The binder covers two neighboring surfaces of its target, a PDZ domain-containing protein from Bacillales. One is a groove between a strand and a helix that ends in a hydrophobic pocket. The other is a broad face of strands, with exposed aromatic side chains and acidic residues around its rim.

Target sequence: NAVIAAYQKAGKQVKYSFNGIFASSVVSDMPAKGKIEVGDKIISADGKTYESAEKLIDYISSKKAGEKVTFHIERDTKEKTVVIVLKSFPDDPKRAGIGVALYTDRNVKV

The starting design is a 92-residue minibinder with three helices and a short C-terminal strand. The strand lies in the groove, while the second and third helices rest on the adjoining face.

Starting sequence: SRRRELRRRLRELIREIREQLRELREFAKKKREFSPGEREELQRIFREAFRNYREVKRLAKEVPGFSSYLKVLQEEFEEAGAEFSRRFGTWI

This is the structural model for those sequences.
Amino acid sequence: NAVIAAYQKAGKQVKYSFNGIFASSVVSDMPAKGKIEVGDKIISADGKTYESAEKLIDYISSKKAGEKVTFHIERDTKEKTVVIVLKSFPDDPKRAGIGVALYTDRNVKV
Amino acid sequence: SRRRELRRRLRELIREIREQLRELREFAKKKREFSPGEREELQRIFREAFRNYREVKRLAKEVPGFSSYLKVLQEEFEEAGAEFSRRFGTWI
């Protein structure tokens, strides 16, 4: 907000503390529905943690429809494990996924 | 009381979230393209609403009577997130 804008306007480097990657939306016609909910923290995919949403996207994008990915998530302070079979996106059939929008939560370090 | 205070906080958060999501939808109706500054402002509003939603989920576990509100909010976030993701490209 105002603090971040002032730093960027002055050309200063903004530092962040990484709080995690979260599900911000779940598509009804995709395989994450009923397994991942809005607000879930994505802890790991296939045993690997990710420093950014971009790296998680890269990993999932390397997979094909029909492949399984095991997610560890946190919901309401409890860890859960869900296994999701990837499906082609309806409007981009060459791309497979689970139908979850990602949001990266960070705090500005001051 | 503590329970009364939590219920008041929950109602305030829910009202704020719905207002924030409404604001996002109104922006989307007005323009198809956004400047970098407009995109940053929209992302800020969504970030705030999402943070408030996570707080509502946490607090609602301590106080009964908010499950239907959570369901409605979840549906609204799914709709808003789909719109944002089409414009910002952050899906798995």

All complexes here are computer models, so each binding outcome is a prediction rather than a measurement. Every candidate is built from, and compared with, the best design so far, called the parent. Residues belong to the binder unless identified as the target's.

## Candidate 1: E40D/F50E/I92L

On helix 2, Glu40 has no lasting contact, while Phe50 rests on target Phe22, Ala23, Ser24, Gly39 and Tyr103. The terminal Ile92 fills the target pocket lined by Leu56, Ile57, Ile60, Phe71, Ile98, Val100 and Leu102.

The combination is predicted to be very harmful, and no reliable complex emerges. Placing a charge on the aromatic patch is a plausible cause, though the substitutions cannot be separated.

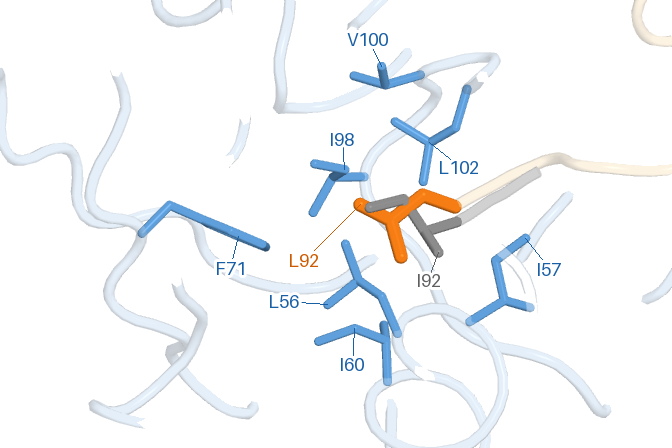
I92L, with the old side chain in gray, the new one in orange, and target residues including Leu56, Ile60 and Phe71 in blue. The close-ups each come from a single predicted structure, whose polar contacts are dashed; the text counts only contacts that most of the models share.

## Candidate 2: E78A/T90L/I92M

Glu78 on helix 3 forms a salt bridge with target Lys33 and touches target Val38. In the strand, Thr90 hydrogen-bonds to the backbone of target Leu102, and Ile92 occupies the pocket.

These substitutions are predicted to be harmless but bring no gain, so the parent stays. Ala78 loses the salt bridge, Leu90 reaches target Glu54 and Ile57, and Met92 adds a backbone hydrogen bond to target Ile98. Gains and losses may cancel.

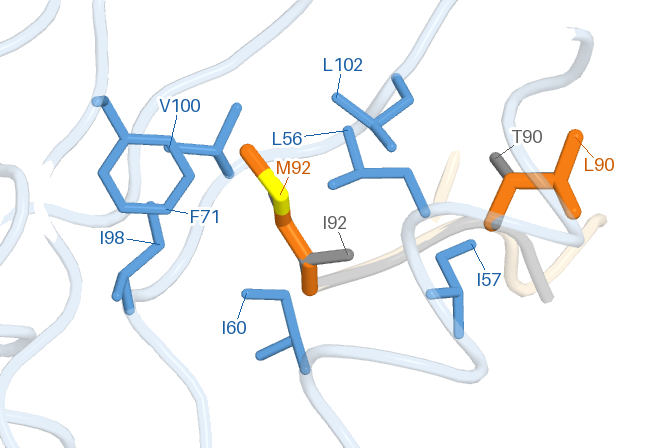
I92M and T90L beside target Ile57, Ile60, Ile98 and Leu102.

## Candidate 3: R44V/F50R/E78D

Arg44 on helix 2 only grazes target Asn1, Phe50 covers the aromatic patch, and Glu78 pairs with target Lys33.

The prediction is strongly harmful, with no dependable placement of the binder. Position 50 has now carried either charge in a poor candidate, which suggests that the patch prefers a nonpolar partner.

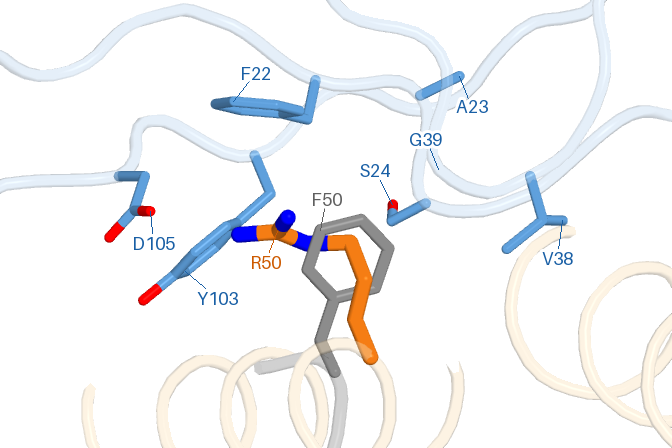
F50R among target Phe22, Ser24, Gly39 and Tyr103.

## Candidate 4: Q74L/F77K/G81D

All three sites lie on helix 3. Phe77 leans on target Val38, Gln74 brushes target Glu37 and Val38, and Gly81 just reaches target Ser25.

This set is also predicted to be very harmful, leaving the bound arrangement uncertain. Lysine may spoil a hydrophobic contact, and aspartate may crowd a spot where glycine needs little room.

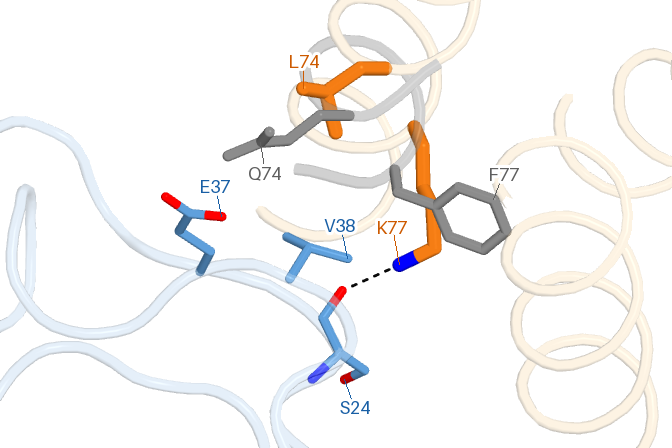
F77K and Q74L near target Ser24, Glu37 and Val38.

## Candidate 5: R47M/F50Y/S85R

Arg47 and Phe50 both lie against target Tyr103, while Ser85 on helix 3 skims target Ala101.

Together the changes are predicted to be severely harmful, and the model offers no trustworthy contacts. Tyrosine's extra hydroxyl might fit the patch poorly, but the bulky Arg85 or the loss of Arg47 could also be responsible.

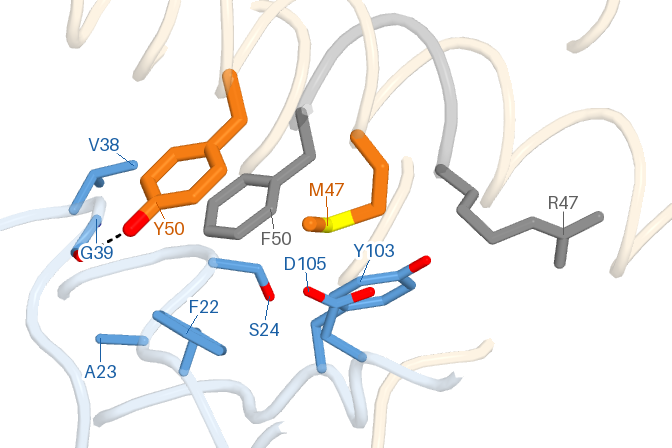
F50Y and R47M with target Phe22, Tyr103 and Asp105.

## Candidate 6: E40R/K57R/I92M

Glu40 has no regular partner, and Lys57, farther along helix 2, makes only glancing contact with target Glu37, Val38 and Asp76. Ile92 sits in the pocket.

This candidate is predicted to be helpful and becomes the parent. Arg57 forms salt bridges with target Glu37 and Asp76, despite the like charge of target Arg75 nearby. Met92 reaches target Ile42 and again bonds to the backbone of target Ile98, while Arg40 merely brushes target Asn1. Arginine's broad charged tip may suit the acidic rim, although its contribution is not isolated.

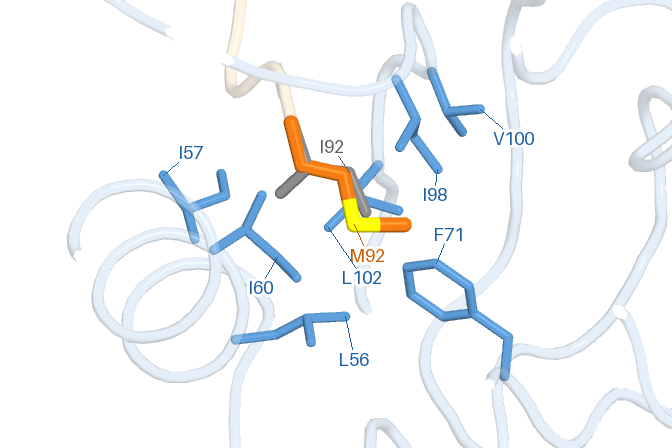
I92M in the pocket formed by target Leu56, Ile60, Phe71, Ile98, Val100 and Leu102.

## Candidate 7: R40L/R47F/E78Y

In the new parent, Arg40 grazes target Asn1, Arg47 rests on target Tyr103, and Glu78 lightly touches target Ser25 and Val38.

The predicted effect is harmful. Leu40 finds no steady partner, Phe47 keeps the contact with target Tyr103, and Tyr78 meets target Val26. These contacts do not explain the decline.

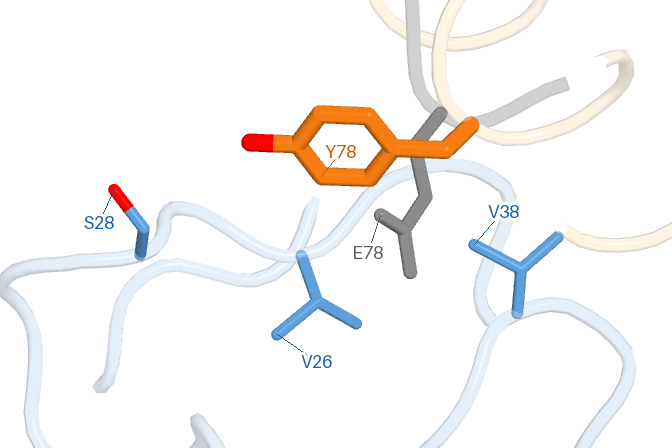
E78Y beside target Val26, Ser28 and Val38.

## Candidate 8: R54W/R57Y/W91S

Arg54 on helix 2 lies on target Phe22 and hydrogen-bonds to the backbone of target Gly39, and Arg57 holds its salt bridges. In the strand, Trp91 spreads over target Val27, Gly99, Val100 and Ala101.

Replacing all three is predicted to be very harmful, with no convincing bound structure. The likely cost is twofold: the aromatics cannot form salt bridges, and serine covers far less surface than tryptophan.

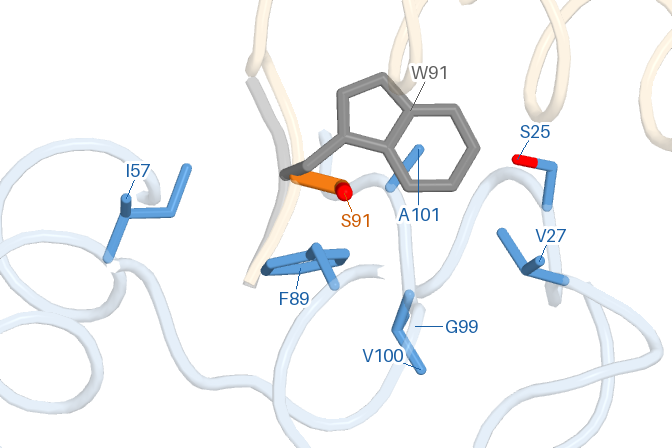
W91S with target Val27, Gly99, Val100 and Ala101.

## Candidate 9: W91I

Only Trp91 changes here. Besides covering target Val27 and the target strand from Gly99 to Ala101, it makes a backbone hydrogen bond to target Arg95.

On its own, the substitution is predicted to be harmful. Ile91 keeps that bond and touches target Phe89 and Ala101, but gives up target Val27, Gly99 and Val100. Hydrophobicity alone seems insufficient where a broad, flat ring can span the surface.

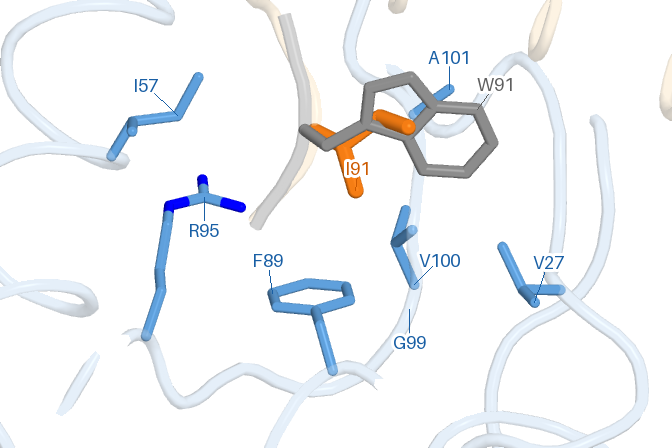
W91I among target Val27, Phe89, Arg95 and Ala101.

## Candidate 10: F50L/W91I/M92I

Phe50 spans the aromatic patch, Trp91 covers the edge of the groove, and Met92 extends into the pocket as far as target Ile42 and Phe71.

The trio is predicted to be harmful. Leu50 retains only target Phe22, Ile91 again misses target Val27, and Ile92 loses target Ile42 and Phe71. Reduced packing is a likely reason, though W91I is already unfavorable alone.

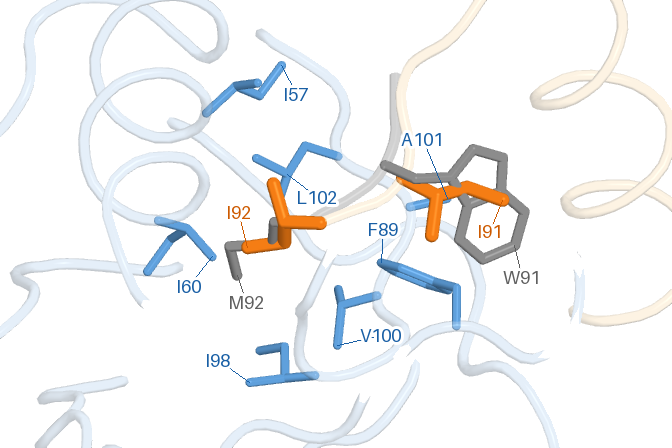
M92I and W91I near target Ile60, Phe89, Val100 and Ala101.

## Candidate 11: A82Y

Ala82 sits on helix 3 at the margin of the interface, just within reach of target Ser25.

The substitution is predicted to be helpful and is carried forward. Tyr82 itself only skims target Ser24 and Ser25, but Phe46 now rests on target Tyr103, and Arg54 on target Gly39. The larger side chain may act indirectly, by adjusting how the helices settle.

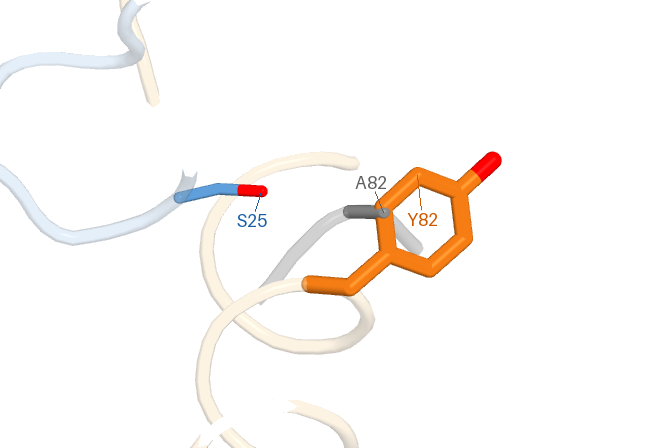
A82Y next to target Ser25.

## Candidate 12: E16L/F50L/T90L

Glu16 on helix 1 has no consistent target contact. In this parent, Phe50 touches target Phe22, Gly39 and Tyr103, and Thr90 pairs with the backbone of target Leu102.

Here the prediction is harmful. Leu16 remains unengaged and Leu90 gains target Glu54 and Ile57, but Leu50 touches only target Ser24, and Glu78 leaves target Val38. Losing the ring at position 50 probably outweighs the added packing.

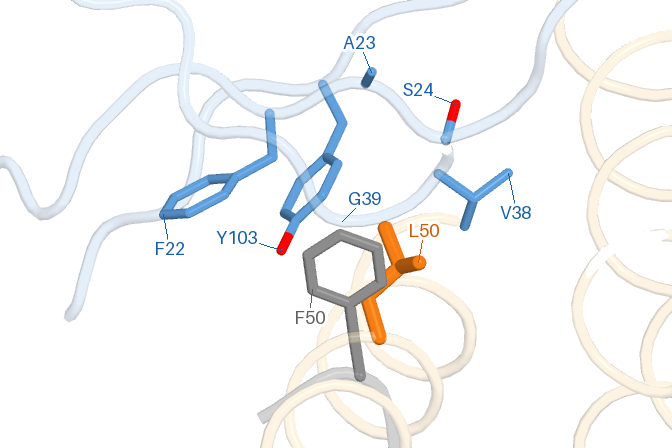
F50L with target Phe22, Ser24, Gly39 and Tyr103.

## Candidate 13: F50Y/R57Y/T90F

Phe50 occupies the aromatic patch, Arg57 bridges target Glu37 and Asp76, and Thr90 lies alongside target Leu102.

The result is predicted to be very harmful, and the binder cannot be placed reliably. Both candidates with Tyr50 have fared badly, as have both with Tyr57. A poorly accommodated hydroxyl and lost salt bridges are each plausible causes.

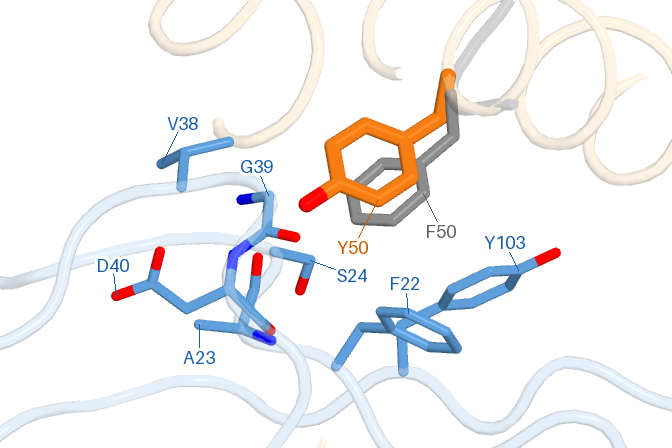
F50Y, laid onto the parent's pose, with target Phe22, Gly39, Asp40 and Tyr103.

## Candidate 14: R47I/R51Y/M92F

Arg47 contacts target Tyr103. One helical turn away, Arg51 forms a salt bridge with target Asp105 and a hydrogen bond with target Asn107. Met92 fills the pocket.

These changes are predicted to be strongly harmful, and the binder shifts. Ile47 keeps its contact, while Tyr51 hydrogen-bonds to target Asp105 without the charge pairing. Phe92 retains the backbone bonds, but its side chain rests only on target Ile57, suggesting that the rigid ring fits the pocket poorly.

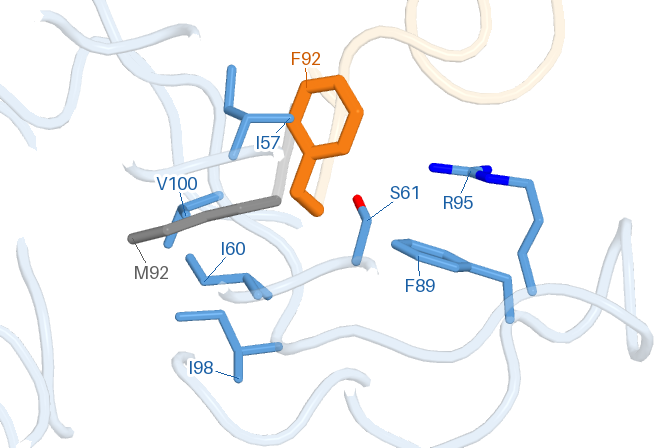
M92F near target Ile57, Ile60, Ile98 and Val100.

## Candidate 15: S35T/R39N/T90L

Neither Ser35, in a loop, nor Arg39, on helix 2, steadily touches the target. Thr90 contributes only backbone pairing with target Leu102.

The set is predicted to be helpful, and all three substitutions are kept. Leu90 preserves the pairing and adds packing against target Glu54 and Ile57, while Arg57 gains a hydrogen bond to the backbone of target Val38. Thr35 and Asn39 stay unengaged, making leucine the likeliest contributor, though it is never tested alone.

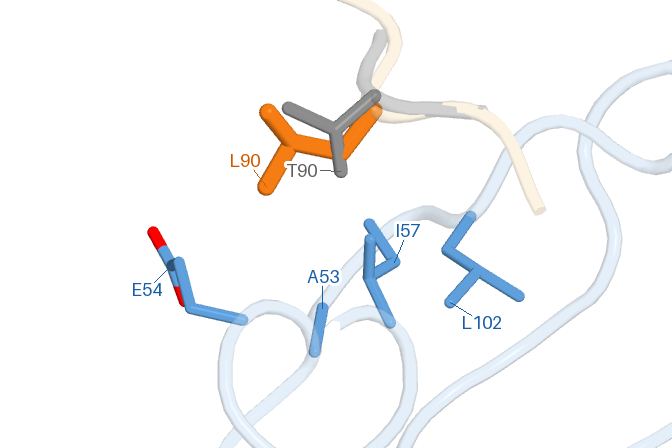
T90L beside target Ala53, Glu54, Ile57 and Leu102.

## Candidate 16: R40V/R51Q/F77L

Arg40 brushes target Asn1, Arg51 engages target Asp105 and Asn107, and Phe77 leans on target Val38.

The predicted effect is very harmful. Val40 grazes target Ile4, Gln51 trades the salt bridge for a hydrogen bond, and Leu77 loses target Val38. Arg54 also loses a salt bridge with target Glu74. Weaker charge pairing and reduced packing may both contribute.

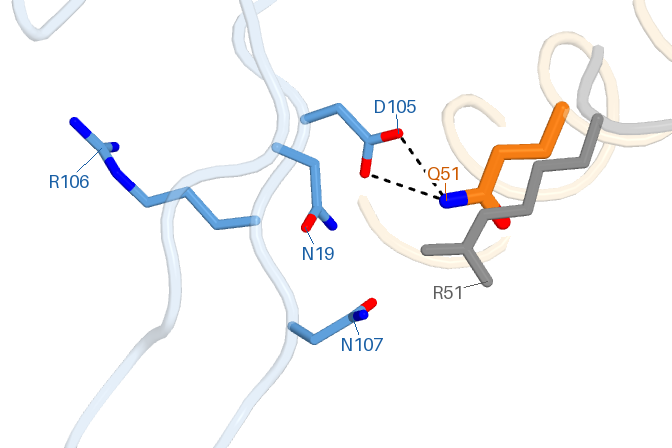
R51Q with target Asn19, Asp105, Arg106 and Asn107.

## What the target favors

The best design is candidate 15, which carries S35T/R39N/E40R/K57R/A82Y/T90L/I92M. It is predicted to bind far better than the starting design, and its interface is modeled with confidence.

Final sequence: SRRRELRRRLRELIREIREQLRELREFAKKKREFTPGENRELQRIFREAFRNYREVRRLAKEVPGFSSYLKVLQEEFEEAGYEFSRRFGLWM

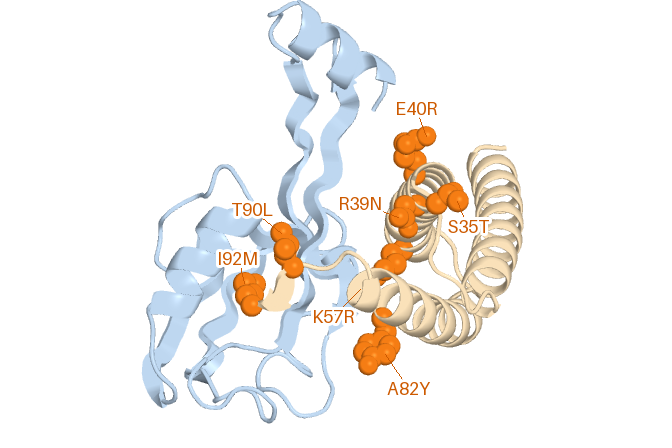
The final complex, with the target in pale blue, the binder in pale orange, and side chains that differ from the start as orange spheres.

In the groove, the predictions favor a terminal strand that pairs with the target backbone and carries leucine at 90, a broad tryptophan at 91 and a flexible methionine at 92. On the adjoining face, they favor Phe50 against target Phe22 and Tyr103, Phe77 against target Val38, and tyrosine at 82. Arginines at 51, 54 and 57 complement the target's acidic Asp105, Glu74, Glu37 and Asp76.

The predictions argue against replacing Phe50 or Phe77, shrinking Trp91, putting phenylalanine at 92, or removing the charges of those arginines. Only the preferences at 82 and 91 rest on single substitutions, and the others are inferred from combined changes.